Editing a nanobody against an MTH865-like protein

The target is a small MTH865-like family protein from the archaeon Methanobacterium, possibly one domain of a longer chain.

Target sequence: MGIDEELHDRIVNALKGADFPINNYNKLMESFPHGRGGVCRAPGFEITVEDAITSLVEEDFPFNNAEDVAHVVIKRIRRGGIM

Starting nanobody: EVQLVESGGGLVQPGGSLRLSCAASGRTSSISSMAWFRQAPGQEREFVAGITWPIRVKLYADSVRGRFTNSRDNSKNTLYLQMNSLRAEDTAVYYCAATTRRIDPFDQSEGDFDYWGQGTLVTVSS

Predicted complex (target, then binder):
């Protein structure tokens, strides 16, 4: 299982009960189980919720489901490394 | 440019612990990632652990996850590798590496890093 798949699954699971659509950073942050202080952790990697969400821009909102959040977050994190 | 100096290597028994340090100097504000690599005799240099910023992703090789912890002290421009539960297979020369290029935080390889220290030897033997 690749790191992308594992991070994707962790984000989706963390947002399983979230109240979509999510229109802004604050609602997204509150939707994670531990909020701003949370850590998205898996074997072999670690990123804070705050760091992941800070990579998003206003054009990324709204999110209609947890899968969209995971996709965009991972895309932003990786594009930041490419640019 | 960036200069890296590793320290903290030595001889340690299996199950023991060791902490490596890497001091960075020069244009350290330009650094976007630092990592540890290691090379055992007769083997290719392999990724061990890395940290990126400003998005702080910590990445670990499967062989060290749960045993090694990578951390950074920005005030001292120092990268630390805390190595616990050491095994004979951890015996290697450990290298600190840094880059000023933006890299993929989830796919860190030797070619991503432009600056290298001289290495510090870690020997795990009873």
């Amino acid at each position: 299982m690749g790191i992308d798949e594992e991070l994707h699954d962790r984000i989706v699971n963390a947002l399983k009960g979230a109240d979509f659509p999510i229109n802004n950073y604050n609602k997204l942050m509150e939707s994670f189980p531990h909020g701003r202080g949370g850590v998205c952790r898996a074997p072999g990697f670690e990123i804070t919720v705050e760091d992941a969400i800070t990579s998003l821009v206003e054009e990324d909102f709204p999110f209609n489901n947890a899968e969209d959040v995971a996709h965009v977050v991972i895309k932003r994190i990786r594009r930041g490394g490419i640019m | 440019e960036v200069q890296l100096v590793e320290s903290g290597g030595g001889l340690v028994q299996p199950g023991g612990s060791l902490r490596l340090s890497c001091a960075a100097s020069g244009r350290t504000s330009s650094i976007s990632s630092m990592a540890w690599f290691r090379q055992a005799p007769g083997q290719e240099r392999e990724f061990v652990a890395g940290i990126t910023w400003p998005i702080r992703v910590k990445l670990y090789a499967d062989s060290v996850r749960g045993r090694f912890t990578n951390s950074r002290d920005n005030s001292k421009n120092t990268l630390y590798l805390q190595m616990n539960s050491l095994r004979a297979e951890d015996t290697a020369v450990y290298y600190c590496a840094a880059t000023t290029r933006r890299i993929d935080p989830f796919d860190q390889s030797e070619g991503d890093f432009d600056y290298w220290g001289q290495g510090t030897l870690v020997t795990v033997s009873s």

The site spans helices (including Ile3, Asp51 and Ile74 to Arg79), a strand (Phe45 to Ile47) and nearby loops, mixing hydrophobic and charged side chains.

All structures and binding changes here are computed, and none is measured in a lab. Each design is compared with the reference, the best so far. Initially that is the starting nanobody, which has no reliably modelled position on the target. Edited residues are always the binder's, numbered sequentially rather than by an antibody scheme.

Before I order threonine in place of Ile55 and alanine in place of Leu59, tell me: do they hurt binding?

Prediction: Yes, modelled binding suffers. Both edits remove hydrophobic surface from CDR2, which could matter, but neither design docks convincingly enough to show lost contacts.

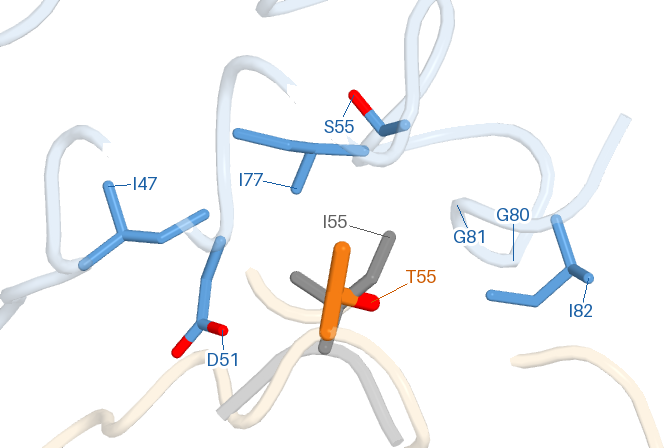
Threonine in place of Ile55 near target Ile47, Asp51 and Ile77, with old side chains gray, new ones orange and target residues blue. Each close-up shows one of several predicted models, with close polar atoms joined by dashes; the discussion ignores those that don't recur across predictions.

Tell me plainly: do phenylalanine in place of Leu59 and valine in place of Ile103 help or harm?

Prediction: Neither, really. Phe59 in CDR2 rests against target Ile3, a reasonable hydrophobic pairing, while Val103 in CDR3 finds no lasting partner. With no clear predicted gain, the reference stays.

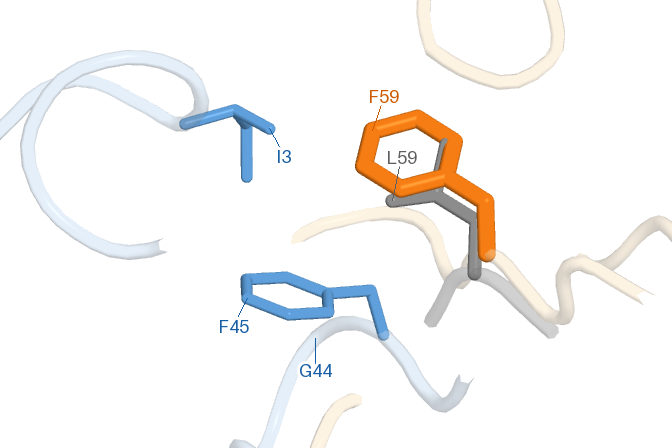
Phenylalanine in place of Leu59, with target Ile3, Gly44 and Phe45.

True or false: threonine in place of Asp104 and tyrosine in place of Phe106 make a weaker binder.

Prediction: True, it is expected to be weaker. CDR3 loses a negative charge and gains a hydroxyl on its aromatic ring. Without a dependable pose, neither change can be tied to a contact.

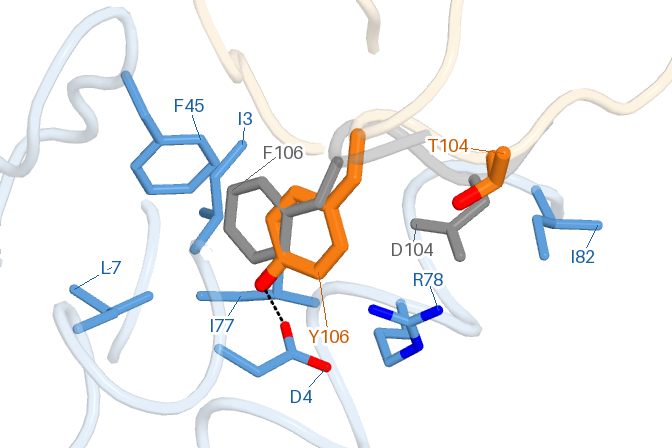
Threonine in place of Asp104 and tyrosine in place of Phe106, near target Ile3, Phe45 and Arg78.

With leucine in place of Arg56 and proline in place of Phe106, does the nanobody bind more tightly than the reference?

Prediction: No, less tightly in the model. CDR2 gives up a positive charge, and CDR3 trades an aromatic side chain for one that constrains the backbone. Placement on the target remains uncertain.

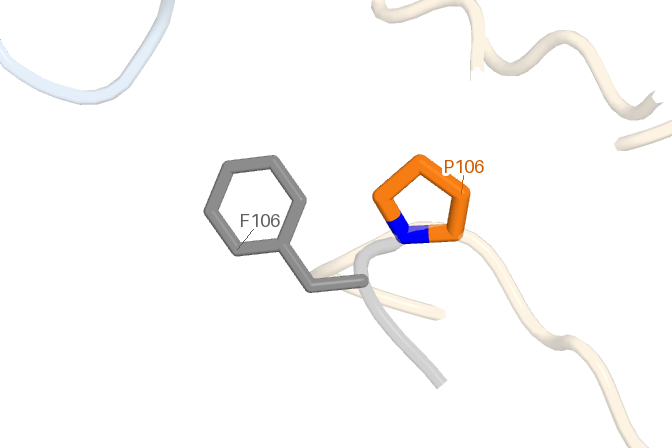
Proline in place of Phe106, with the old binder laid onto the new pose and no target residue close enough to draw.

If I may ask, does aspartate in place of both Arg56 and Phe106 reduce the nanobody's hold?

Prediction: Yes, the computed hold is reduced. One edit reverses a charge and the other makes a hydrophobic position acidic. Either could be costly, though no trustworthy contacts show which.

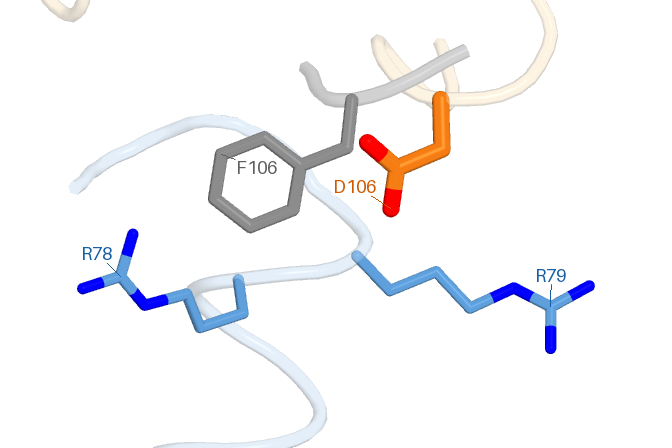
Aspartate in place of Phe106 near target Arg78 and Arg79, with the old binder laid onto the new pose.

Before glutamate in place of Arg56 and methionine in place of Phe106 go on the order sheet, do they hurt binding?

Prediction: Yes, predicted binding drops. Methionine keeps position 106 hydrophobic but lacks the flat ring, and position 56 again turns negative. The design finds no settled position.

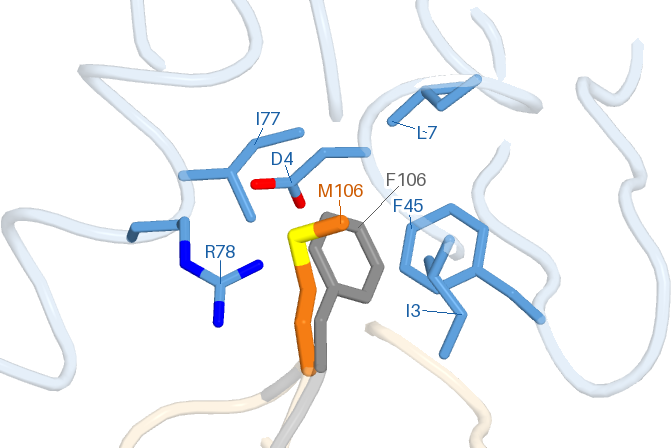
Methionine in place of Phe106, with target Ile3, Leu7, Phe45 and Ile77.

Do phenylalanine in place of Leu59 and glutamine in place of Phe106 help binding or harm it?

Prediction: They harm it in the model, and no reliable pose emerges. Phe59 appears earlier in a roughly neutral design, so suspicion falls on the polar glutamine, although the pairing leaves that unproven.

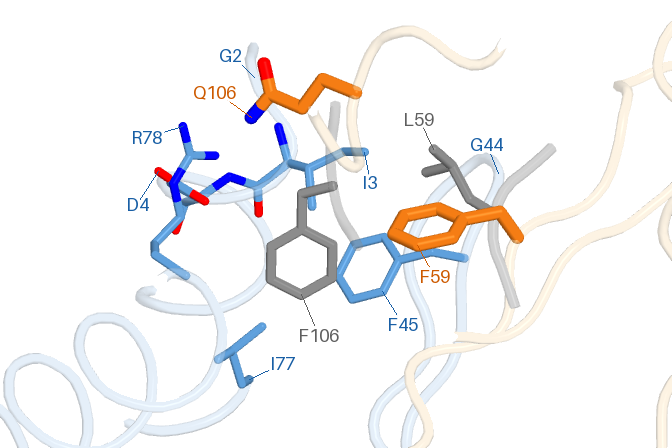
Phenylalanine in place of Leu59 and glutamine in place of Phe106, near target Ile3, Phe45 and Ile77.

True or false: methionine in place of Leu59 and valine in place of Phe106 weaken binding.

Prediction: True, as computed. Both positions stay hydrophobic, so that property alone seems insufficient. Valine is much smaller than phenylalanine, but the docking is too uncertain to confirm a gap.

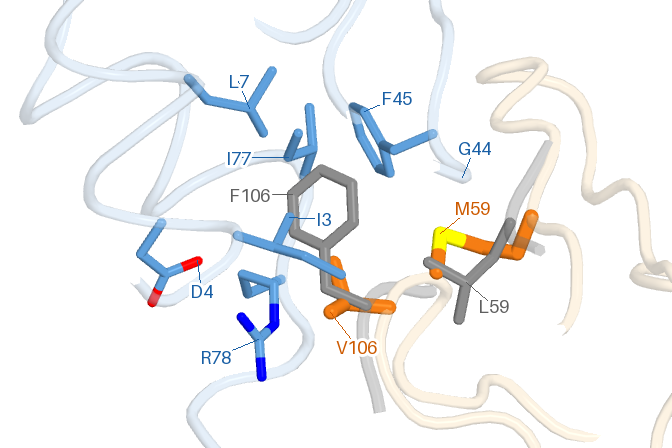
Methionine in place of Leu59 and valine in place of Phe106, near target Ile3, Leu7 and Phe45.

Does a design with asparagine in place of Arg56 and tryptophan in place of Leu59 bind more tightly than the reference?

Prediction: No, it is expected to bind less tightly. CDR2 loses a long, charged side chain and gains a bulky ring, with no credible contacts to explain the result.

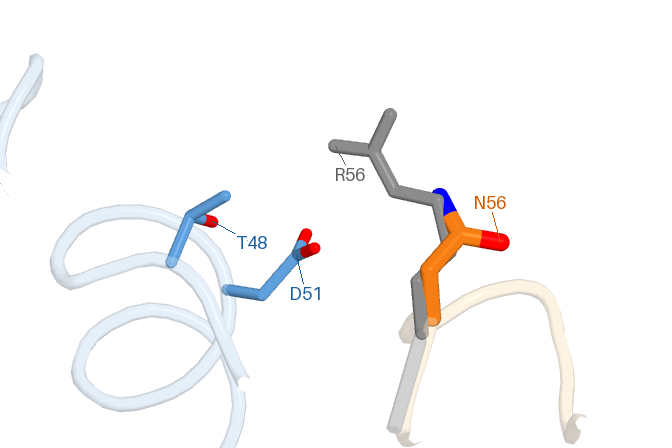
Asparagine in place of Arg56, with target Thr48 and Asp51.

May I ask whether lysine in place of Arg56 and leucine in place of Asp104 loosen the hold?

Prediction: Yes, the modelled hold loosens. Lysine keeps the positive charge, so the cost may lie in losing arginine's shape or aspartate's charge. The pose is again unresolved, and the starting nanobody remains the reference.

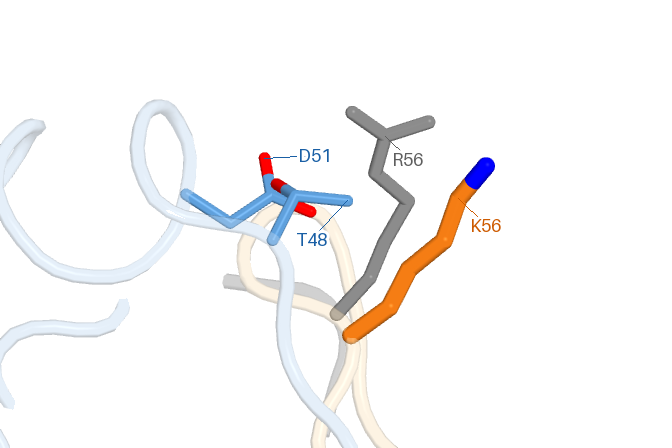
Lysine in place of Arg56, with target Thr48 and Asp51.

Before I order valine in place of Gln108 and glycine in place of Ser109, will they hurt binding?

Prediction: No, they help predicted binding, and this design becomes the reference. The nanobody now takes a definable position, yet neither new CDR3 residue consistently touches the target. Contacts do not explain the gain; a change in the loop's preferred shape is one possibility.

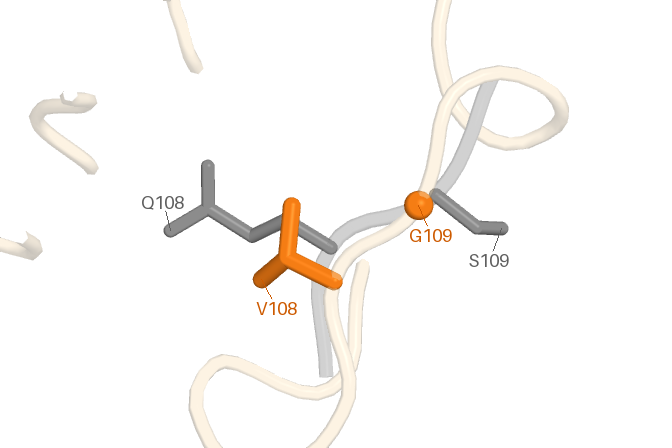
Valine in place of Gln108 and glycine in place of Ser109, with no target residue close enough to draw.

Plainly, do glutamine in place of Arg56 and leucine in place of Phe106 help or harm?

Prediction: They harm modelled binding greatly, and the defined pose disappears. In the reference, Arg56 lies against target Asp51 and forms a salt bridge with it. Phe106 nestles among target Ile3, Leu7, Phe45, Ile74 and Ile77, also touching Asp4 and Arg78.

Glutamine cannot supply the charge, and leucine probably fills that hydrophobic pocket less well. Such roles could also account for the earlier losses at these positions, though no design separates their contributions.

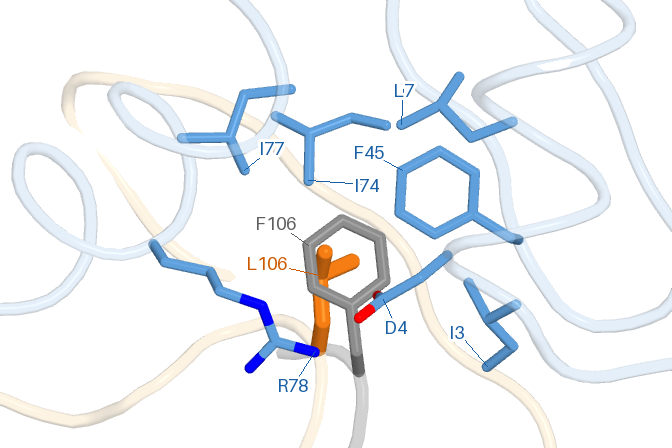
Leucine in place of Phe106, with target Ile3, Leu7, Phe45, Ile74 and Ile77.

True or false: alanine in place of Ser33 and leucine in place of Ile55 make a weaker binder.

Prediction: False, it is predicted to be stronger, and both edits carry forward. Position 33 in CDR1 has no regular target contact either way. Ile55 lies against target Ser55, Ile77, Gly80 and Gly81; leucine trades target Ser55 for Ile47 and Asp51, while binder Arg56 stops packing against Asp51.

Leucine branches farther from the backbone, which may let it reach the hydrophobic Ile47. Alanine could still share the credit.

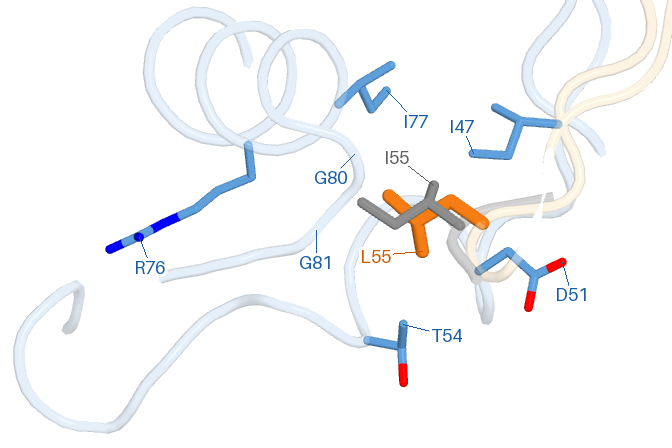
Leucine in place of Ile55, with target Ile47, Asp51, Ile77, Gly80 and Gly81.

With tyrosine in place of Ser32 and glycine in place of Leu55, is binding tighter than in the reference?

Prediction: No, computed binding is far weaker, and the nanobody loses its clear placement. Glycine removes the side chain that covers target Ile47 and Ile77, a likely cause. Ser32 has no persistent target contact, but a bulky tyrosine there might also disturb the loops.

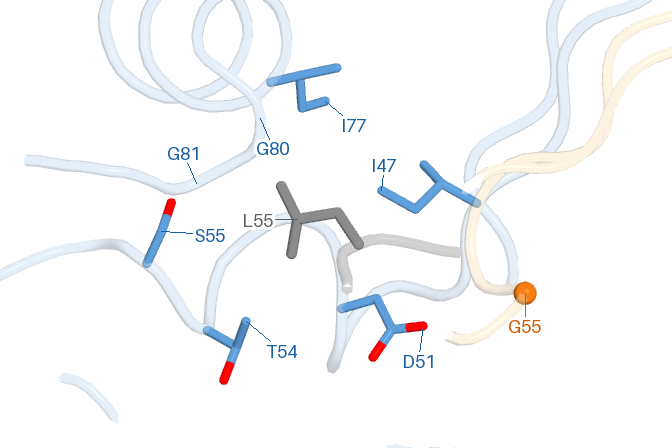
Glycine in place of Leu55 near target Ile47, Asp51 and Ile77, with the variant laid onto the earlier design's pose.

I hope you don't mind my asking, but do valine in place of Thr52 and glutamate in place of Gly111 reduce the hold?

Prediction: No, the modelled hold becomes firmer, making this the new reference. Neither position 52 in CDR2 nor 111 in CDR3 stays in touch with the target, before or after. Binder Leu55 loses its contact with target Asp51, which does not obviously explain the gain. The benefit may be indirect.

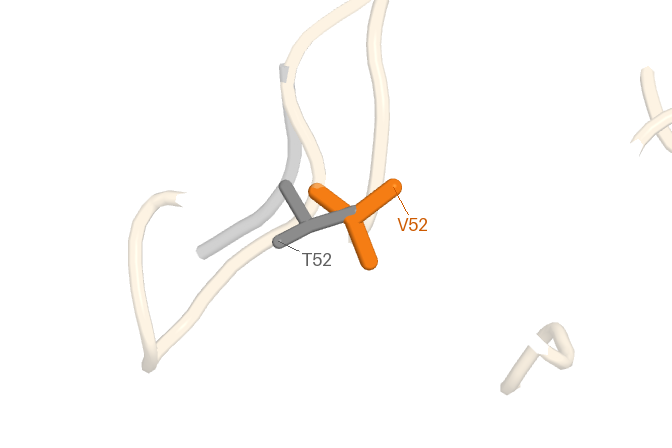
Valine in place of Thr52, with no target residue close enough to draw.

Before I order threonine in place of Val52 and isoleucine in place of Leu55, do these reversions hurt binding?

Prediction: Yes, binding is expected to suffer, so the reference stays. Position 52 remains out of contact. Leu55 touches target Ile47, Ser55 and Ile77, whereas isoleucine gives up Ile47 for Gly80 and Gly81. Binder Val57 also leaves Ile47, although Arg56 regains its packing against Asp51.

Covering target Ile47 thus appears valuable, but the reversion at 52 may contribute too.

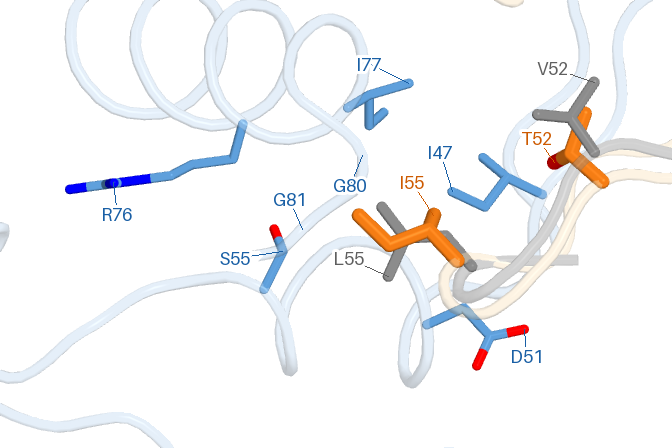
Threonine in place of Val52 and isoleucine in place of Leu55, near target Ile47, Ser55 and Ile77.

Tell me plainly: do threonine in place of Val57 and proline in place of Asp104 help or harm?

Prediction: They harm computed binding badly, leaving no believable pose. In the reference, Val57 in CDR2 sits against target Phe45 and Ile47, while Asp104 in CDR3 rests on Arg78 and forms a salt bridge with it. Threonine brings a hydroxyl to a hydrophobic patch, and proline removes the charge and restricts the loop. Either could be responsible.

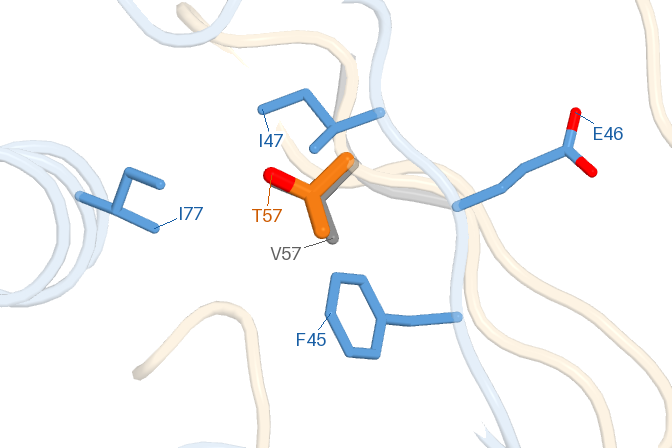
Threonine in place of Val57, with target Phe45, Glu46, Ile47 and Ile77.

The best design overall carries Ala33, Val52, Leu55, Val108, Gly109 and Glu111. It is predicted to bind far better than the start, with moderate confidence in its interface.

Final sequence: EVQLVESGGGLVQPGGSLRLSCAASGRTSSISAMAWFRQAPGQEREFVAGIVWPLRVKLYADSVRGRFTNSRDNSKNTLYLQMNSLRAEDTAVYYCAATTRRIDPFDVGEEDFDYWGQGTLVTVSS

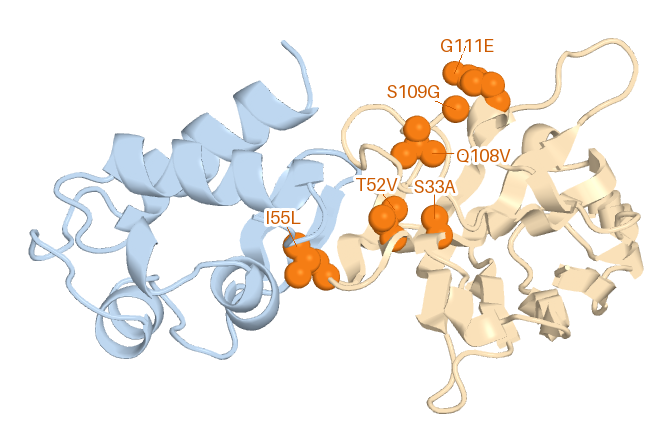
The final complex, with the target pale blue, the binder pale orange and side chains that differ from the start as orange spheres.

What does this target want from a binder? The predictions favor hydrophobic packing flanked by complementary charges. In CDR3, binder Phe106 fills the pocket around target Ile3, Leu7, Phe45, Ile74 and Ile77, with binder Pro105 alongside on Ile77 and Arg78. In CDR2, Leu55, Val57 and Leu59 together cover target Phe45, Ile47 and Ile77. Binder Arg56 pairs with target Asp51, and binder Asp104 with target Arg78.

Backbone hydrogen bonds join binder Lys58 to target Glu46 and framework Tyr60 to target Gly44, while binder Arg102 bonds to the backbone of target Arg78 and leans on Arg79. These binder positions go unedited, so their side-chain preferences are untested.

The predictions favor keeping phenylalanine at 106, arginine at 56, aspartate at 104, leucine at 55 and valine at 57, along with the accepted edits outside the contact surface. They argue against shrinking those hydrophobic side chains, making them polar or breaking either salt bridge. Because edits always come in pairs, each single-position preference remains an inference.